# Interface changes in a nanobody designed against a TRAM domain-containing protein

The target is a TRAM domain-containing protein from a viral metagenome.

Target sequence: MKGDRIQVRAIRGKEGSIVSRLPDGKIVLFSKIDPLSANIKINDVVEGEIMYDTSKYIVLKPNTIISTTEPILLEGQLHLDADGSAFVNIEENSINEYRGAIEDGKKVRVEI

Starting nanobody binder, numbered sequentially along the chain: QVQLQESGGGLVAAGGSLRLSCAASGNTFGINIMGWYRQAPGKERELVASIDTGGSTYYADSVKGRFTISRDNAKNTVYLAMASLKPEDTAVYYCAAAEDPGFIDVRYFSEIVDYWGQGTQVTVSS

Predicted complex (target, then binder):
Amino acid sequence: MKGDRIQVRAIRGKEGSIVSRLPDGKIVLFSKIDPLSANIKINDVVEGEIMYDTSKYIVLKPNTIISTTEPILLEGQLHLDADGSAFVNIEENSINEYRGAIEDGKKVRVEI
Amino acid sequence: QVQLQESGGGLVAAGGSLRLSCAASGNTFGINIMGWYRQAPGKERELVASIDTGGSTYYADSVKGRFTISRDNAKNTVYLAMASLKPEDTAVYYCAAAEDPGFIDVRYFSEIVDYWGQGTQVTVSS
């Protein structure tokens, strides 16, 4: 609600914008009147104050930007082949949210 | 509610110019960001330009330097002056508008669009 302090993780939005989302999927926009908003990068954790809360979106005033190496969690389906090999089909939407922070050929660890 | 009415589309030769207009009517209080999208056949709709009531603008890279968005706040009307038109500019052009309490940068327009026009065809012949 307006006045509340929250933490959100920055992700890629439409047209390459930098946004976030609440657990219910509601979009979080970073306030244009705070110059700190221009420094936010994908995968940063941002702590801020809710300035405006509508049925469609939240506008957040950033207070602290934390550049983080926290794991990006991706979801997909594990496939096991008869020859002992395995791969994971990762959902495109989860990859697209972090495009810019994920590189092709990155070594990853899978947890089940 | 808000209605958006585009005008000014048509057929034009490559290198030519067109000026699109879009008038907002109805309950326009709080309509602070307006802009233009386009959709070519077989392609997704893309943001072309946006403008707020204070005159801040955003342009897609593909049109920067050739297109100019402007606005008459008293008439709730947005304009797109298109110059040096190319065949790849051929598309249906849609006017769009968003409510904003004054905190939202024009770059976020795609995230918050509330109202769409019917579209006007622009065709650029070689």

All structures and effects described here are computed predictions, unverified by measurement.

## CDR3 near target Tyr52

With Pro101Ala in the binder's CDR3 loop, predicted binding holds steady. Alanine rests against target Tyr52 as proline does, suggesting that the proline ring is dispensable. The starting design remains the parent sequence, the best so far and the basis of the next mutant.

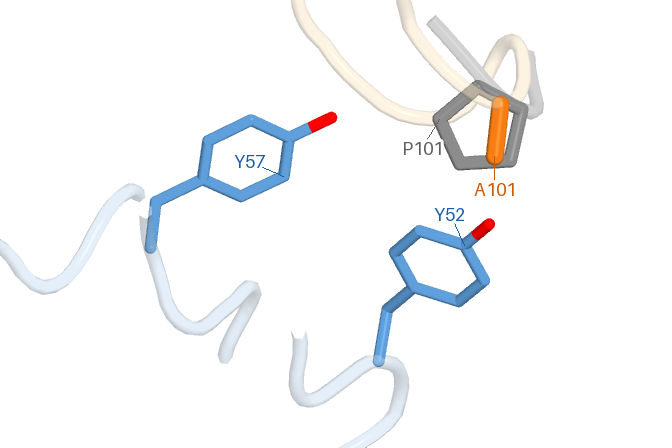
Pro101Ala beside target Tyr52 and Tyr57, with the old side chain gray, the new one orange and target residues blue. In every panel, a dashed line is a polar contact in that particular model; a bond that most other predictions lack is treated as absent in the text.

Once Pro101Tyr is made, the modelled interaction is about as strong as before. The larger side chain also meets target Tyr52 and finds no additional partner, so proline stays.

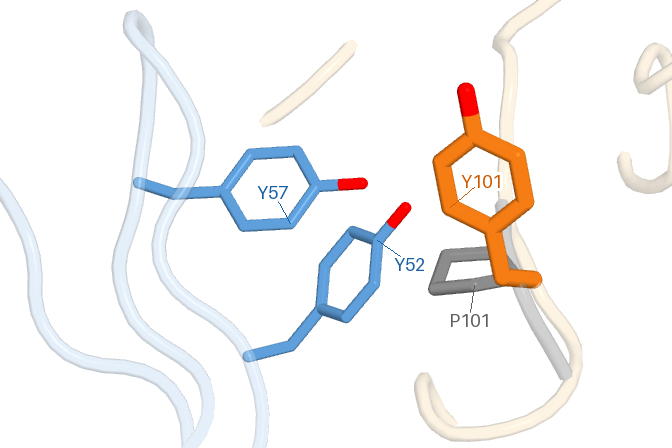
Pro101Tyr beside target Tyr52 and Tyr57.

## CDR2

The Tyr58His mutant is predicted to bind more tightly than the parent sequence. Neither side chain touches the target consistently, so direct contacts do not explain the gain. Elsewhere, binder Tyr108 acquires a hydrogen bond to the backbone of target Phe30, possibly an indirect effect. His58 is carried forward.

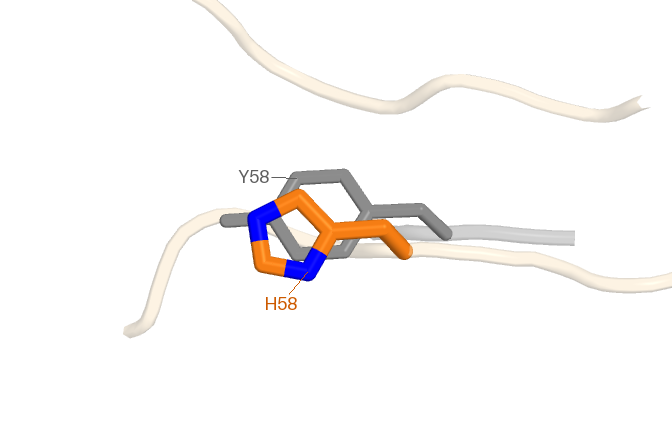
Tyr58His, with no target residue near enough to draw.

## CDR3 from position 107 to 114

Tyr108Leu leaves the binder's expected hold on the target about the same. Tyrosine lies against target Ser17, Val19 and Leu29 and hydrogen-bonds to the backbone of Ile18 and Phe30, whereas leucine keeps only the Leu29 contact. That hydrophobic contact may be enough here. The parent sequence retains Tyr108.

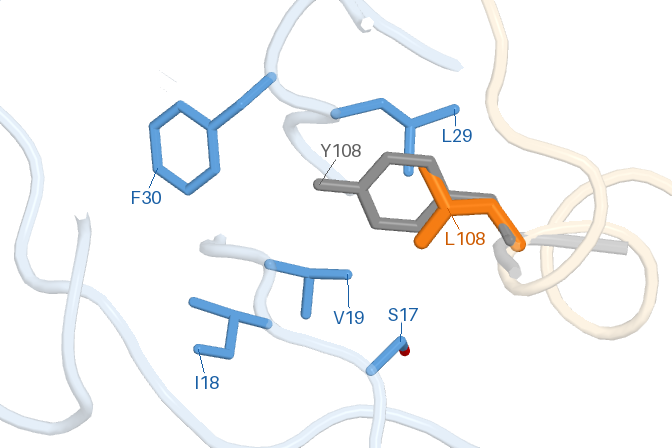
Tyr108Leu with target Ser17, Ile18, Val19, Leu29 and Phe30.

Taken together, Ser110Asn and Asp114Ser appear to disfavor binding in the model. In the parent sequence, Ser110 touches target Lys14 and Asp114 forms a salt bridge with target Lys56. Losing that charge pair is a plausible cost, but the mutant cannot be placed reliably and neither change is tested alone. Both are discarded.

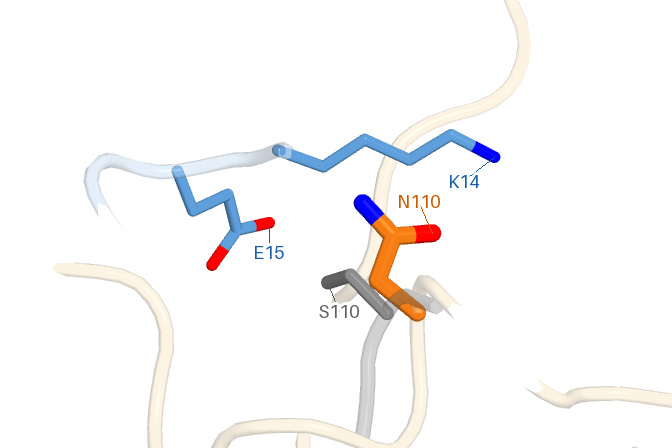
Ser110Asn beside target Lys14 and Glu15.

With Arg107Thr and Tyr108Ile, predicted binding drops, and neither is kept. Arg107 only grazes target Ser17, while Tyr108 covers the patch around target Val19 and Leu29. The mutant's binding geometry is uncertain. Since leucine is tolerated at 108, the cause may be isoleucine's branching near the backbone or the loss of arginine.

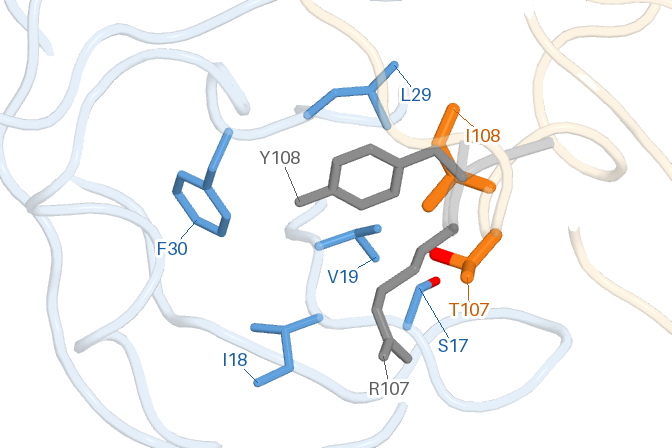
Arg107Thr and Tyr108Ile with target Ser17, Ile18, Val19, Leu29 and Phe30.

## CDR3 positions 103 and 104

Once Phe103Ser and Ile104Ala are made, the modelled interaction is strengthened. Previously, Phe103 contacts target Ile33 and Met51 and shares a backbone hydrogen bond with Lys32, while Ile104 sits against target Leu29, Tyr57 and Val59. Now Ser103 touches target Tyr52 and hydrogen-bonds to Tyr57, and Ala104 rests on Tyr57 and bonds to it through its backbone.

Binder Glu99 and Asp100 gain hydrogen bonds to target Lys56 and Tyr57, respectively, although binder Asp52 loses its salt bridge with target Lys32 and binder Pro101 leaves target Tyr52. The smaller side chains may let the loop settle differently, but neither earns the credit alone. Both enter the parent sequence.

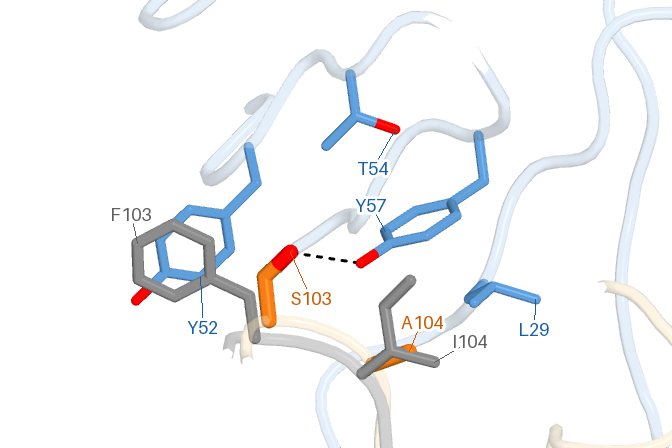
Phe103Ser and Ile104Ala with target Leu29, Tyr52, Thr54 and Tyr57, the old binder superimposed on the new pose.

## CDR3 positions 102 to 113 and the CDR2 contacts

The Glu111Tyr mutant has a higher computed affinity than the parent sequence and replaces it. Tyrosine preserves glutamate's hydrogen bond to the target Lys14 backbone and its contacts with Lys14, Val19 and Ile27, gives up a hydrogen bond to Ser17, and reaches Leu29. An aromatic ring probably suits these largely hydrophobic strands better than a carboxylate.

The binder also shifts. Its Asp52 regains the salt bridge with target Lys32, and its His58 now touches and hydrogen-bonds to target Glu15. The recently gained bonds from binder Glu99 and Asp100 disappear, as does the Ser103 contact with target Tyr52.

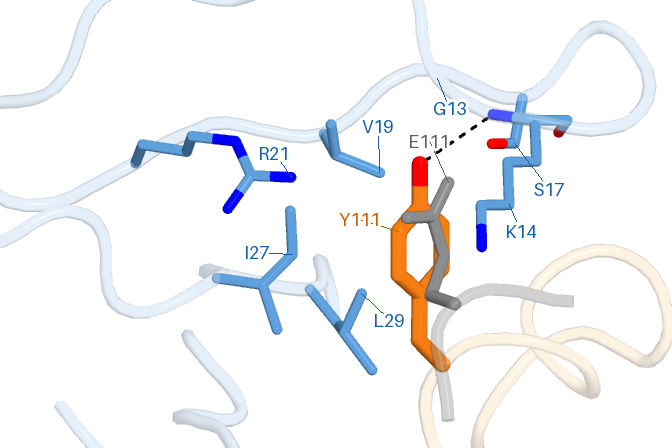
Glu111Tyr with target Lys14, Ser17, Val19, Ile27 and Leu29.

Put simply, Gly102Leu with Tyr111Ser is predicted to make the binder hold far less tightly. Gly102 has no stable target contact, whereas serine at 111 removes the ring that covers target Val19, Ile27 and Leu29. Lost packing or reduced loop flexibility could be responsible, but the model yields no dependable arrangement. The pair is rejected.

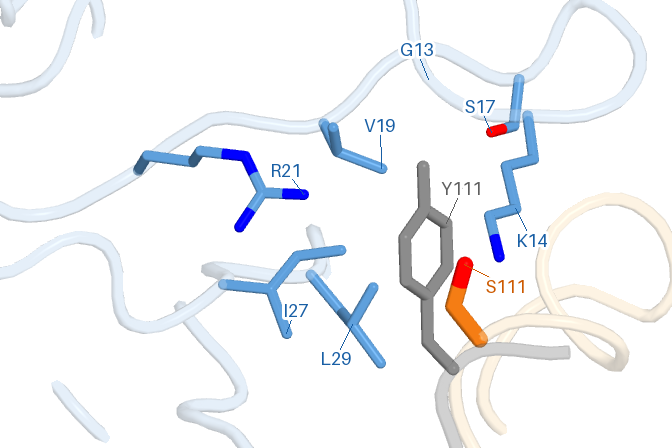
Tyr111Ser with target Lys14, Val19, Ile27 and Leu29.

As a pair, Gly102Met and Val113Gln appear to disfavor modelled binding strongly and are not retained. Met102 adds contacts with target Ser31 and Val59, and other CDR3 contacts appear. However, Gln113 lacks valine's backbone hydrogen bond to target Lys56, and the binder's Asp52 salt bridge breaks. Glutamine has the same backbone groups as valine, so the missing bond suggests a displaced loop.

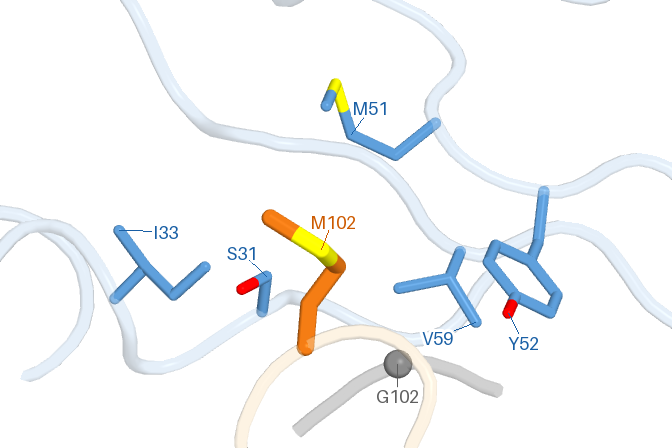
Gly102Met with target Ser31, Ile33, Met51, Tyr52 and Val59.

With Tyr108Gly and Tyr111His, predicted binding falls sharply, and the mutant's position on the target is unresolved. Both tyrosines contact target Val19 and Leu29 and hydrogen-bond to the target backbone. Removing one ring and making the other smaller and more polar probably leaves this patch poorly covered. The tyrosines stay.

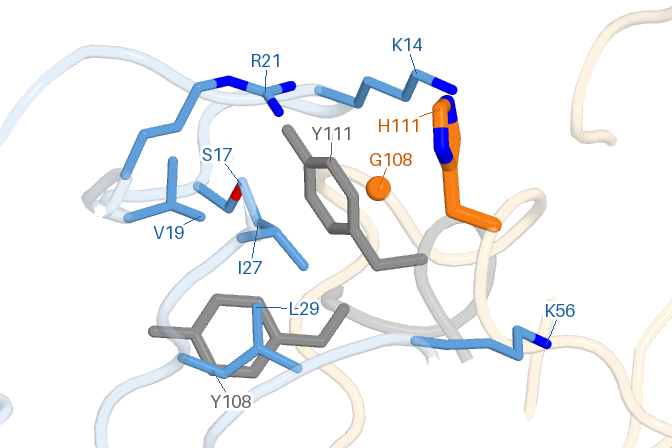
Tyr108Gly and Tyr111His, overlaid on the earlier design's pose, with target Lys14, Ser17, Val19, Ile27 and Leu29.

Once Asp52Gln and Arg107His are made in the binder, the computed interaction is weakened. Neutral Gln52 loses the salt bridge with target Lys32, while His107, like arginine, only brushes the target around Glu15. The hydrogen bond from binder His58 to Glu15 also goes. The lost charge pair is a likely contributor, though it is not isolated, and neither change is kept.

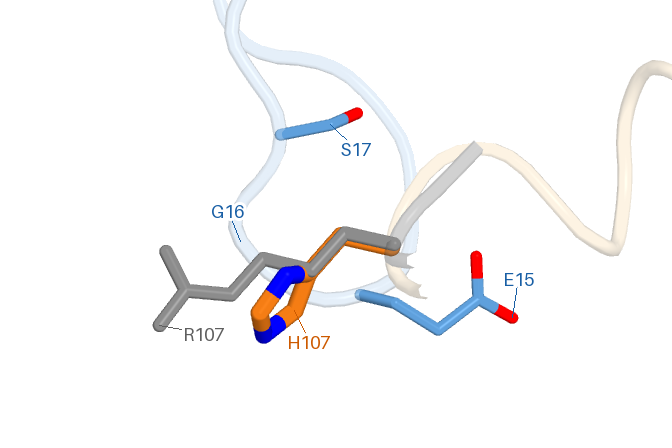
Arg107His beside target Glu15, Gly16 and Ser17.

## The surfaces around target Ile33 and Val19

The mutant combining Ser103Leu and Val113Ile is expected to bind more tightly than the parent sequence. By this stage, Ser103 shares a backbone hydrogen bond with target Lys32 and touches Lys32 and Ile33. Leucine keeps the bond and spans target Ile33, Met51, Tyr52 and Val59, while Ile113 preserves the backbone bond to target Lys56. Fuller hydrophobic packing at 103 may explain the gain, although Ile113 could contribute. Both are carried forward.

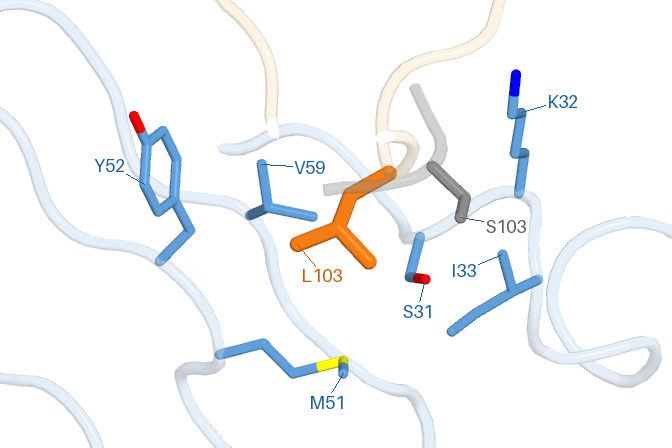
Ser103Leu with target Lys32, Ile33, Met51, Tyr52 and Val59.

Tyr111Leu loosens the binder's predicted grip and is set aside. Leucine loses the hydrogen bond to the target Lys14 backbone and only skims Val19, Ile27, Leu29 and Lys56. Hydrophobicity alone seems unable to replace tyrosine's reach and hydroxyl group.

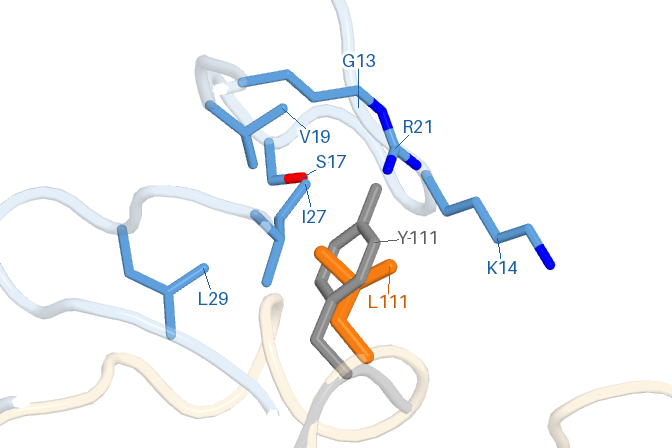
Tyr111Leu with target Lys14, Val19, Ile27 and Leu29.

Together, Gly30Ser and Ile112Met appear neutral for modelled binding. Binder position 30, in CDR1, makes no lasting target contact with either residue. Met112 keeps isoleucine's contact with target Tyr57 and adds Leu29 without evident benefit, so the parent sequence is unchanged.

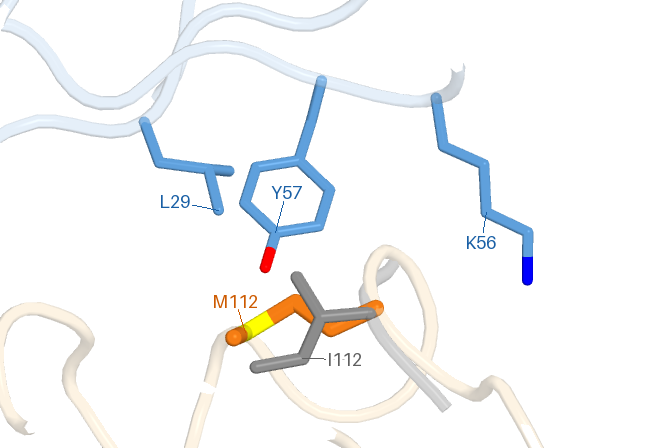
Ile112Met with target Leu29, Lys56 and Tyr57.

With Glu99Lys and Leu103Ser, computed binding drops steeply, and both are discarded. Lys99 loses glutamate's backbone hydrogen bond to target Tyr57, and Ser103 retains only glancing contact with target Lys32 and Ile33. Binder Tyr111 also leaves target Val19, and binder Asp114 loses its salt bridge with target Lys56. Serine is accommodated at 103 in earlier parent sequences, so the charge reversal at 99 may compound the loss of leucine's packing.

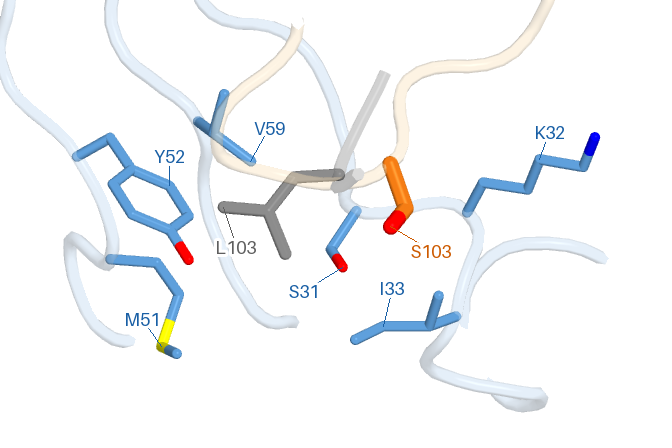
Leu103Ser with target Lys32, Ile33, Met51, Tyr52 and Val59.

Once Tyr111Glu is made, the predicted interaction is severely undermined. Glutamate still bonds to the target Lys14 backbone and touches Lys14 and Ile27, but it misses Val19 and Leu29, and binder His58 disengages from target Glu15. The hydrogen bond therefore seems insufficient without the ring's packing. Tyr111 is retained.

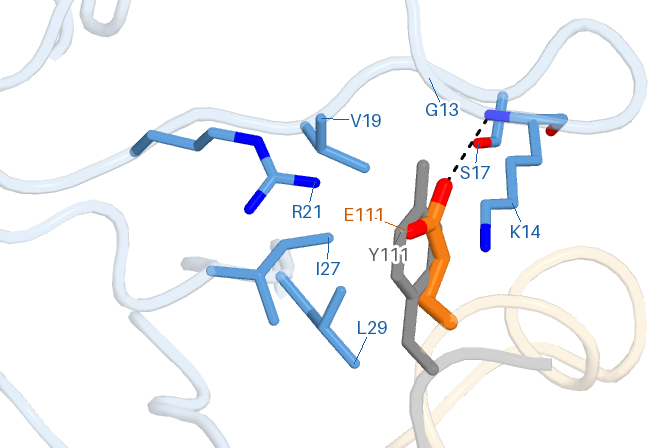
Tyr111Glu with target Lys14, Val19, Ile27 and Leu29.

The Leu103Gln mutant is predicted to bind less tightly than the parent sequence. Glutamine keeps the backbone bond to target Lys32 and the contacts with Ile33 and Tyr52, and adds hydrogen bonds to Ser31 and Tyr52, but it loses Met51 and Val59. The polar bonds apparently do not repay the lost hydrophobic packing, and leucine stays.

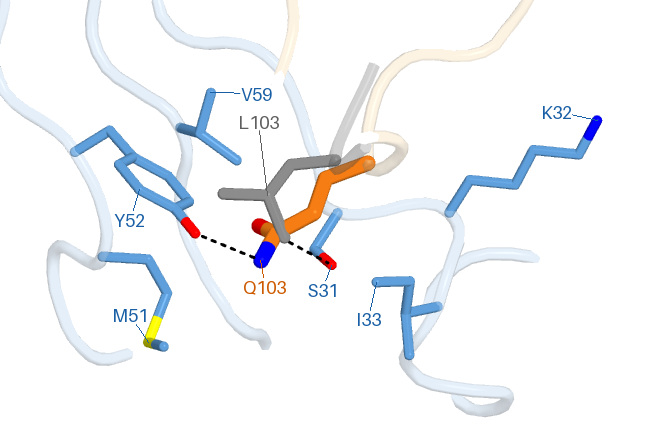
Leu103Gln with target Ser31, Lys32, Ile33, Met51, Tyr52 and Val59.

## The whole interface

The best design carries Tyr58His, Phe103Leu, Ile104Ala, Glu111Tyr and Val113Ile. Its predicted binding is far better than that of the starting nanobody, and its interface is modelled with confidence.

Final sequence: QVQLQESGGGLVAAGGSLRLSCAASGNTFGINIMGWYRQAPGKERELVASIDTGGSTHYADSVKGRFTISRDNAKNTVYLAMASLKPEDTAVYYCAAAEDPGLADVRYFSYIIDYWGQGTQVTVSS

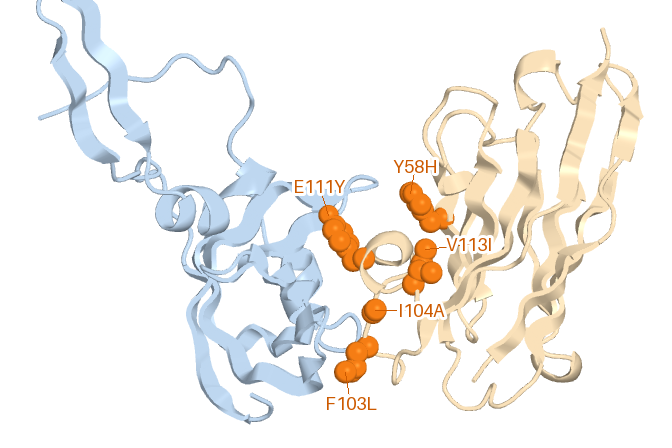
The final complex, with the target pale blue, the binder pale orange and side chains that differ from the start as orange spheres.

The predictions favor a CDR3 that covers the target's hydrophobic patches while hydrogen-bonding to its backbone. The clearest preferences are for tyrosine at binder position 111, which combines packing over target Val19, Ile27 and Leu29 with a bond to Lys14, and for nonpolar leucine at 103, against target Ile33, Met51, Tyr52 and Val59. A small Ala104 and a hydrophobic Ile113 accompany them, although neither is tested alone. Binder position 108 accepts tyrosine or leucine, 112 accepts isoleucine or methionine, and 101 tolerates both small and aromatic side chains.

Around this core, the model favors keeping binder Asp52 and Asp114 opposite target Lys32 and Lys56, and His58 beside target Glu15. It disfavors leucine or glutamate at 111 and glutamine at 103. Paired changes suggest, less conclusively, avoiding bulky replacements for Gly102, glycine or isoleucine at 108, lysine at 99 and the loss of either salt bridge.